Student: The target is a bacterial four helix bundle protein, and the binder is a 63-residue minibinder. Here are the two starting sequences.
Target: MQTNPRKKFRFRQFRVYKDARKFAQELKEFSKKKFPKEEVFGLKSQLWRALDSIILNIAEGSDRGTDKDFALFLNRSHTSLNEVVACLDVALDNHYITLEENQIYILKAVDLADQLTAFRESLLKNPTK
Starting design: MPNRTPEQNTRIAYGLAQAVMAVRSGTMPIEEAERLLALFRDNPDHESFARVLRRARRRLARQ

Predicted starting complex, target first:
Amino acid sequence: MQTNPRKKFRFRQFRVYKDARKFAQELKEFSKKKFPKEEVFGLKSQLWRALDSIILNIAEGSDRGTDKDFALFLNRSHTSLNEVVACLDVALDNHYITLEENQIYILKAVDLADQLTAFRESLLKNPTK
Amino acid sequence: MPNRTPEQNTRIAYGLAQAVMAVRSGTMPIEEAERLLALFRDNPDHESFARVLRRARRRLARQ
């Protein structure tokens, strides 16, 4: 009998996890097109680490012993998302991206932030652990 | 139907984003932003923006 992989790694089914992965992929591809080569170890590297941290904190938090601990990890994901927004503003200020591009991705970041907040509030409102 | 260029899609997405942000700041009626989003369901960024607007709708319904 095969083990059902979805039961062992339940975080993979969270909408916020799927959306964080899509958001990260989109921004990584965008930064490859728009950020100059000189930023490979600078702003681009910082952006990519922050994007990955959003995803990884959701995954890690999902297996914590309490809902309160899970909520703390979702806060870490939100903090990393704030860093992504700051990177987009620095990219705008350096003229790597346009105001239009900055505003589009900021609203996508707002969508993801709202999902993180709603998830965290649900965990804290009705804790089961 | 004609395919939009990436530049046209970006301009539309920017307009939609401005409308959604205006709803959040209280300077545009939510019905107007909903109508604009419905006109551009084919925009690549539509779903993310629609989710933000639906959350705003739910927030208003509780008030």
């Amino acid at each position: 009998m095969q083990t059902n992989p979805r039961k062992k790694f339940r975080f993979r089914q969270f909408r916020v996890y799927k959306d964080a992965r899509k958001f990260a992929q989109e921004l990584k591809e965008f930064s490859k097109k728009k950020f100059p080569k000189e930023e490979v170890f600078g702003l681009k590297s910082q952006l990519w680490r922050a994007l990955d941290s959003i995803i990884l904190n959701i995954a890690e938090g999902s297996d914590r012993g309490t809902d309160k601990d899970f909520a703390l990890f979702l806060n870490r994901s939100h903090t990393s998302l704030n860093e992504v927004v700051a990177c987009l503003d620095v990219a705008l200020d350096n003229h790597y991206i346009t105001l239009e591009e900055n505003q589009i991705y900021i609203l996508k970041a707002v969508d993801l932030a709202d999902q993180l907040t709603a998830f965290r509030e649900s965990l804290l409102k009705n804790p089961t652990k | 139907m004609p395919n939009r260029t990436p530049e046209q899609n970006t301009r539309i997405a920017y307009g939609l984003a401005q409308a959604v942000m205006a709803v959040r700041s209280g300077t545009m009626p939510i019905e107007e932003a909903e109508r604009l989003l419905a006109l551009f369901r084919d925009n690549p960024d539509h779903e993310s923006f629609a989710r933000v607007l639906r959350r705003a709708r739910r927030r208003l319904a509780r008030q």
How does the starting design sit?

Tutor: It lays its first and third helices against the target's helical surface. From helix 1, A13 and Y14 meet the target's I104, with Y14 also reaching E100 and Q103. A17, V20 and M21 gather on the target's L107, and R24 pairs with the target's D114. From helix 3, F49 covers I104 and L107, while V52 covers L107, V110 and D111. Charges frame this greasy strip: the binder's D45 pairs with K108, R51 with D19 and D111, and R55 with D111 and D114. Everything here, structures and outcomes alike, is a model's prediction and not a laboratory measurement.

Student: Take A13I/V52N first. One edit enlarges a small side chain on helix 1, and the other makes a greasy one on helix 3 polar. What happens?

Tutor: This design is predicted to weaken binding by a large margin. A13 rests on the target's I104 and V52 on L107, V110 and D111, but the variant gets no reliable placement, so its new contacts can't be read. Polar N52 probably suits that greasy patch poorly, though I13 may share the blame. The template stays as it was.

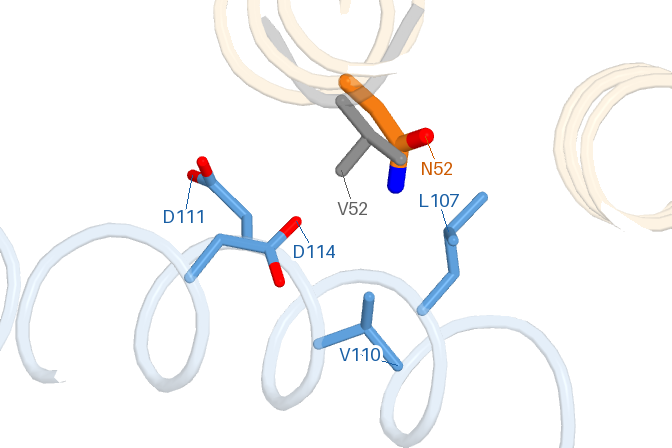
V52N on helix 3, with the old side chain gray, the new one orange and the target's L107, V110, D111 and D114 blue, the variant laid onto the earlier design's pose. These views use one predicted model apiece and draw its polar contacts as dashes; some don't hold up in repeat predictions, and the text doesn't count them.

Student: What about Y14Q/F49W, which swaps one aromatic ring for an amide and another for a larger ring?

Tutor: It is predicted to be deleterious, plainly though not drastically. Y14 lies against the target's E100, Q103 and I104, and F49 against I104 and L107. Again the model can't place the variant with confidence. Losing the ring at 14 is a likely cost, but the two edits can't be separated. The template is unchanged.

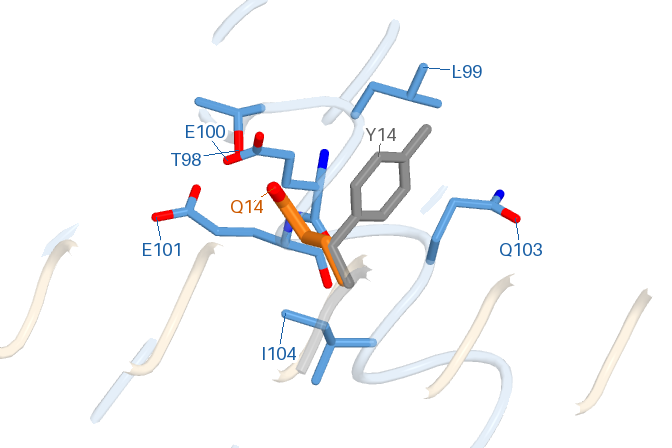
Y14Q on helix 1, laid onto the earlier design's pose, near the target's E100, Q103 and I104.

Student: Now Y14F/V23A. The first removes only a hydroxyl, and the second trims a side chain elsewhere on helix 1.

Tutor: This one is predicted to strengthen binding greatly, and it becomes the template. F14 keeps all of Y14's neighbors, the target's E100, Q103 and I104. Residue 23 has no steady contact with the target before or after. S48 on helix 3 also gains a hydrogen bond to the target's D111. A plausible reason is that the ring stays while a polar group that would have to shed water goes, but V23A could still help indirectly.

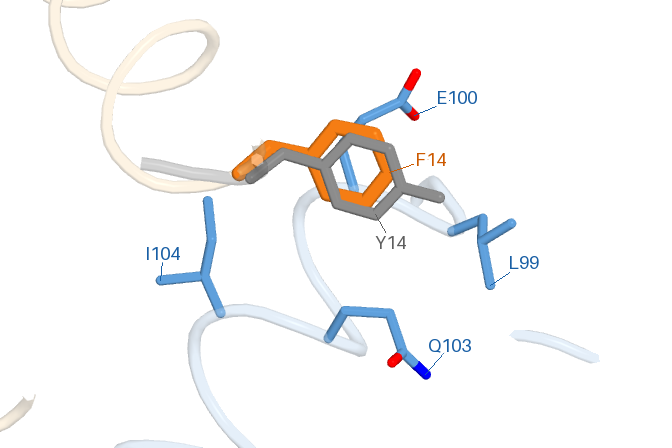
Y14F on helix 1, beside the target's L99, E100, Q103 and I104.

Student: On that new template, how does F49I/R51A do?

Tutor: It is predicted to weaken binding severely. I49 still covers the target's L107, as F49 does. R51, however, gives up its salt bridges with the target's D19 and D111, and A51 touches nothing steadily. The pose shifts too, and S48 loses its contacts with D111. The missing positive charge is the likelier cause, since the contact at 49 survives. The template stays.

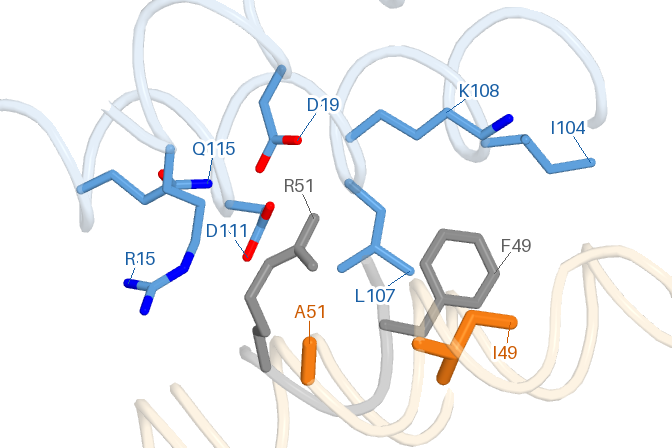
R51A and F49I on helix 3, with the target's D19, L107 and D111 among the residues drawn.

Student: And R51H/V52R, which puts a weaker base at 51 and moves a full positive charge to 52?

Tutor: Binding is again predicted to weaken by a wide margin. The template's R51 pairs with the target's D19 and D111, and V52 sits on L107, V110 and D111. The variant has no trustworthy pose. Histidine is mostly uncharged at neutral pH, so it probably replaces R51 poorly, and R52 brings charge to a largely greasy spot. Which matters more is unknown, and the template holds.

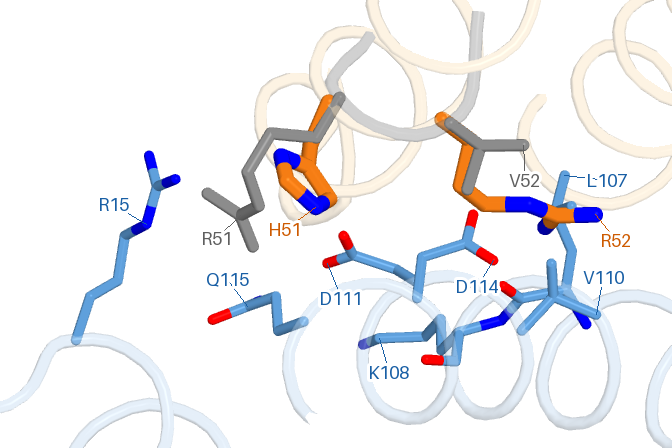
R51H and V52R on helix 3, laid onto the earlier design's pose, near the target's R15, L107, V110 and D111.

Student: Next is D45A/S48R, where one edit removes a negative charge and the other adds a positive one.

Tutor: The design is predicted to be strongly deleterious. D45 pairs with the target's K108, while S48 hydrogen-bonds to D111. With these edits the model finds no dependable arrangement. A fair inference is that A45 leaves K108 without its partner while R48 adds positive charge nearby. The pair can't be split, and the template is kept.

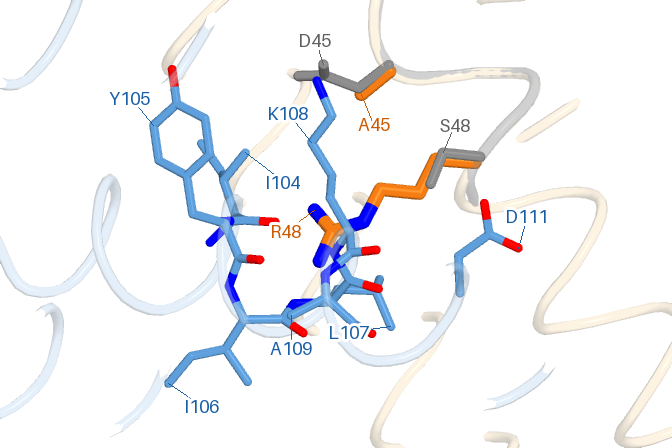
D45A and S48R on helix 3, laid onto the earlier design's pose, with the target's K108 and D111 among the residues drawn.

Student: What does Q8E/A17V do? Both sit on helix 1.

Tutor: It is predicted to be beneficial, a plain gain, and it becomes the template. A17 touches only the target's L107, whereas V17 reaches Q103, I104 and L107. Residue 8 has no steady contact in either version. The larger greasy side chain probably covers more of the surface, which seems to outweigh the loss of R55's salt bridge with D111. Q8E may still contribute indirectly.

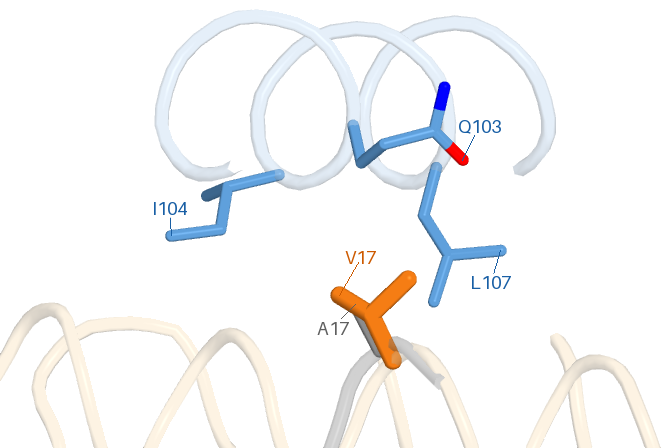
A17V on helix 1, beside the target's Q103, I104 and L107.

Student: Then D45E/R55I: a longer acid at 45, and a charge traded for a greasy side chain at 55?

Tutor: This design is predicted to be neutral, so the template doesn't change. E45 keeps the salt bridge with the target's K108 and also touches I104. I55 stays against D114, as R55 does, and the binder's R59 now pairs with D114. Keeping the acid at 45 and regaining a positive partner for D114 may explain why little changes overall.

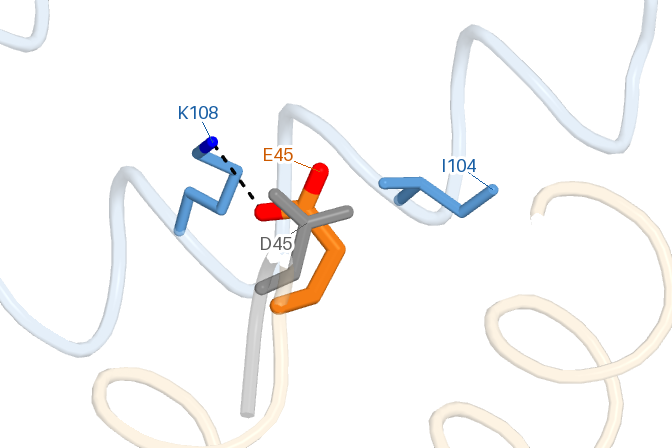
D45E on helix 3, beside the target's I104 and K108.

Student: Try V20A/F49I, which shrinks a greasy side chain on each helix.

Tutor: It is predicted to strengthen binding, again plainly, and it becomes the template. A20 now only grazes the target's L107, while I49 still covers it. Nearby, M21 and R24 both come to rest on V110, and R24 pairs with D114. S48 loses its hydrogen bond to D111. Smaller side chains may let helix 1 settle closer, but the two edits share the credit. I49 also appears in the failed F49I/R51A, which fits the idea that the loss there comes mainly from R51A.

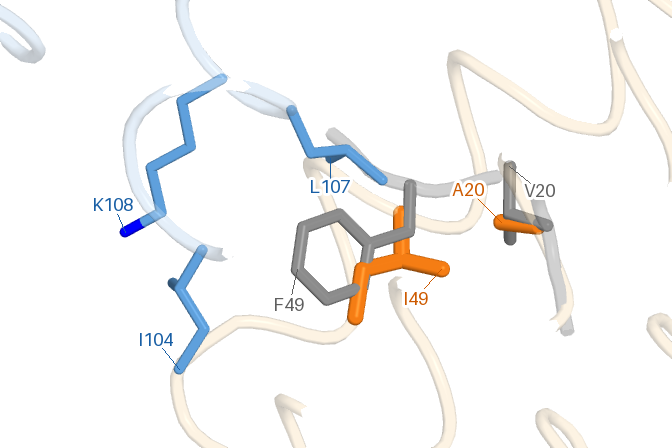
V20A on helix 1 and F49I on helix 3, near the target's I104, L107 and K108.

Student: What follows from F14E/S48A?

Tutor: A large predicted loss of binding. F14 lies on the target's E100 and Q103, and S48 on K108, but the variant can't be placed confidently. E14 would bring a negative charge toward the target's own E100, so repulsion is a reasonable suspicion. The share due to S48A is unknown. The template remains.

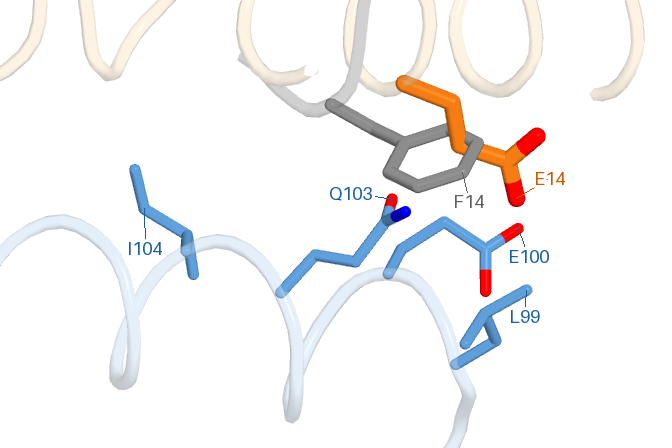
F14E on helix 1, near the target's L99, E100, Q103 and I104.

Student: And F14Y/V17S, which adds a hydroxyl at both positions?

Tutor: It is predicted to be highly deleterious. Y14 keeps F14's contacts with the target's E100 and Q103, but S17 retains only L107 and loses Q103 and I104. R51 also loses its salt bridge with D19, although R55 gains one with D111. The smaller, polar S17 probably covers the greasy surface less well, and Y14 may add to the cost. The template stands.

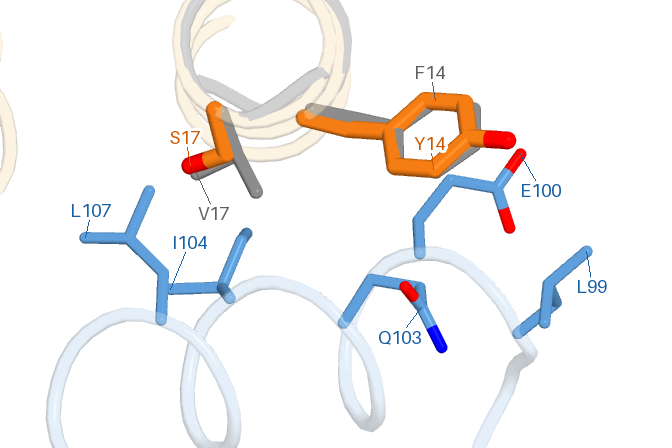
F14Y and V17S on helix 1, beside the target's E100, Q103, I104 and L107.

Student: How about A13Q/I49L? The second edit only rearranges a greasy side chain.

Tutor: Binding is predicted to weaken greatly. Yet Q13 still rests on the target's I104 and L49 on L107, and the only losses and gains are small: S48 leaves K108, and D45 comes near the like-charged E26. These contacts don't account for so large a drop. Polar Q13 against a greasy residue is one possible cost. The template is retained.

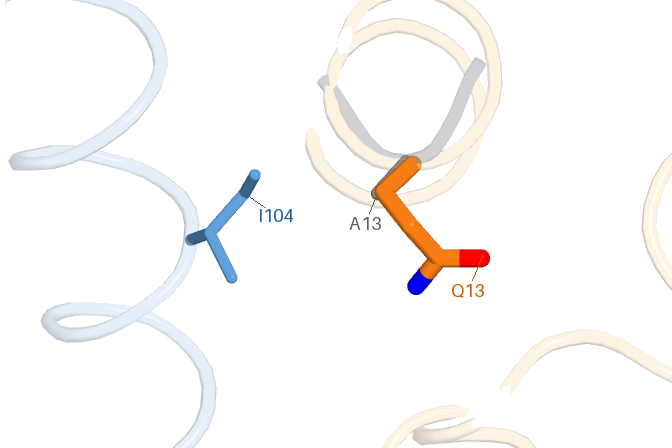
A13Q on helix 1, beside the target's I104.

Student: T10R/V17A returns residue 17 to its starting identity. Does that matter?

Tutor: The design is predicted to be strongly deleterious. A17 goes back to touching only the target's L107, without Q103 and I104. Residue 10 has just slight contact with the target in both versions. This mirrors the gain seen with A17V and supports a mid-sized greasy side chain at 17, though T10R may also do harm. The template is unaltered.

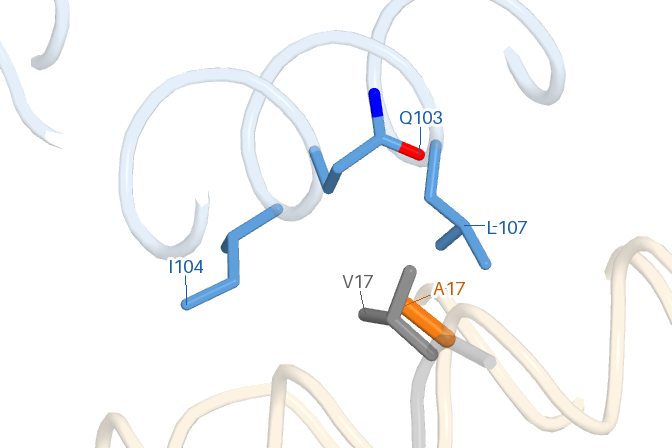
V17A on helix 1, beside the target's Q103, I104 and L107.

Student: F14Y/I49F likewise restores two starting residues. What is the result?

Tutor: It is predicted to weaken binding by a large amount. Y14 still lies on the target's E100 and Q103, and F49 still covers L107, so the contact list doesn't explain the drop. The result does agree with the earlier gain from Y14F, and the extra hydroxyl may be costly to bury. How much belongs to F49 is unclear. The template is kept.

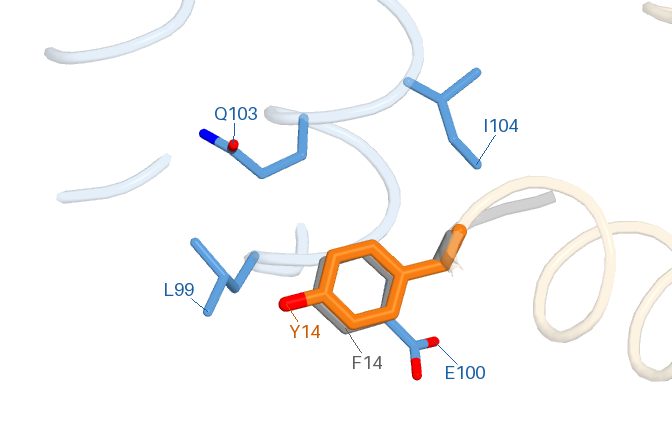
F14Y on helix 1, beside the target's L99, E100, Q103 and I104.

Student: What about V17K/D45L, which puts a charge in a greasy place and a greasy side chain in a charged one?

Tutor: A severe predicted loss. The binder takes up a different pose, in which neither K17 nor L45 holds steady contact with the target. V17's hold on Q103, I104 and L107 disappears, as does D45's salt bridge with K108. Each edit mismatches its surroundings, so either could be responsible. The template carries on.

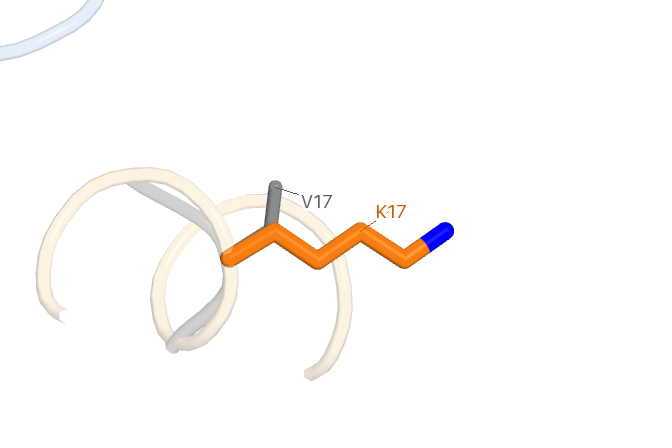
V17K on helix 1, with the old binder laid onto the new pose and no target residue close enough to draw.

Student: And T10H/M21Y, with a bulkier aromatic at 21?

Tutor: This is predicted to be markedly deleterious. M21 covers the target's L107 and V110, but Y21 keeps only L107. H10 makes the same kind of slight contact as T10. R55 gains a salt bridge with D111, evidently without rescuing the design. The rigid, partly polar ring probably fits less well than flexible methionine. The template stays put.

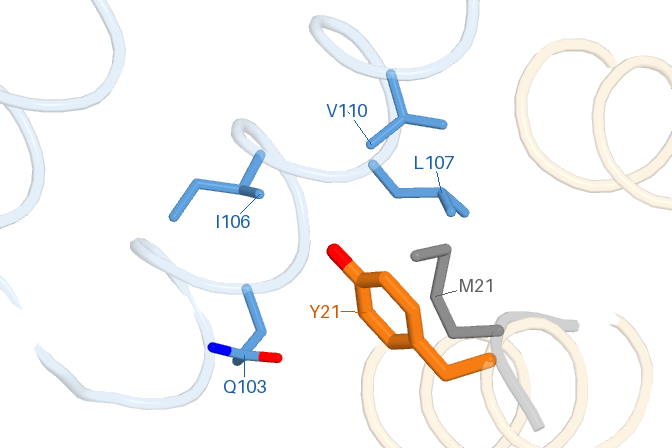
M21Y on helix 1, near the target's Q103, I106, L107 and V110.

Student: Consider R24N/D45W, which removes a charge from each helix.

Tutor: Binding is predicted to fall sharply. R24 pairs with the target's D114 and D45 with K108, and neither replacement can form a salt bridge. The variant has no clear pose, so its actual contacts are unknown. Losing both charge pairs is the simplest explanation, with no way to divide the blame. The template is not replaced.

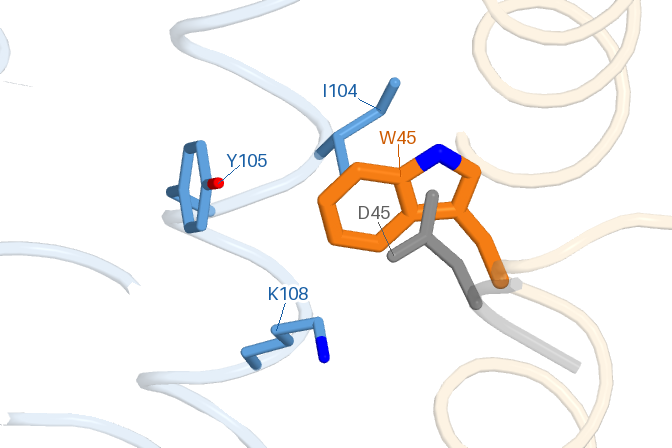
D45W on helix 3, near the target's I104, Y105 and K108.

Student: So which design comes out best overall?

Tutor: The one that carries Q8E/Y14F/A17V/V20A/V23A/F49I, predicted to bind far more strongly than the start.
Final design: MPNRTPEENTRIAFGLVQAAMAARSGTMPIEEAERLLALFRDNPDHESIARVLRRARRRLARQ

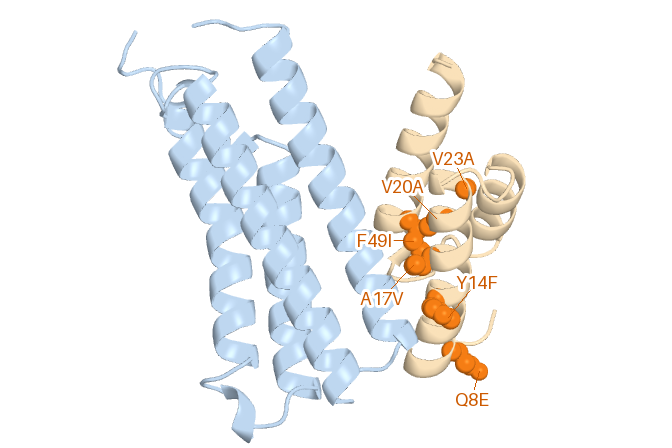
The whole final complex, with the target pale blue, the binder pale orange and the side chains that differ from the start shown as orange spheres.

Student: What does this target want from a binder, then?

Tutor: The predictions favor a greasy strip framed by matched charges. On helix 1, position 14 wants a plain aromatic: phenylalanine is favored over tyrosine, and glutamine and glutamate both appear in losing designs. Position 17 wants valine, as alanine, serine and lysine all come with losses. Small A13 and flexible M21 are best left alone, while position 20 tolerates alanine. On helix 3, I49 works on the target's L107, though the designs testing leucine and phenylalanine there also change another residue. V52 should probably stay greasy.

For charge, R51 answers the target's D19 and D111, and R24 answers D114. Position 45 wants an acid for K108: glutamate is tolerated, while alanine, leucine and tryptophan all sit in losing designs. R55 looks more replaceable, at least when R59 can pair with D114. Avoid polar or charged side chains in the strip facing I104 and L107, and avoid stripping the charges at its edges. Because every design here pairs two edits, these lessons are leanings, not proofs.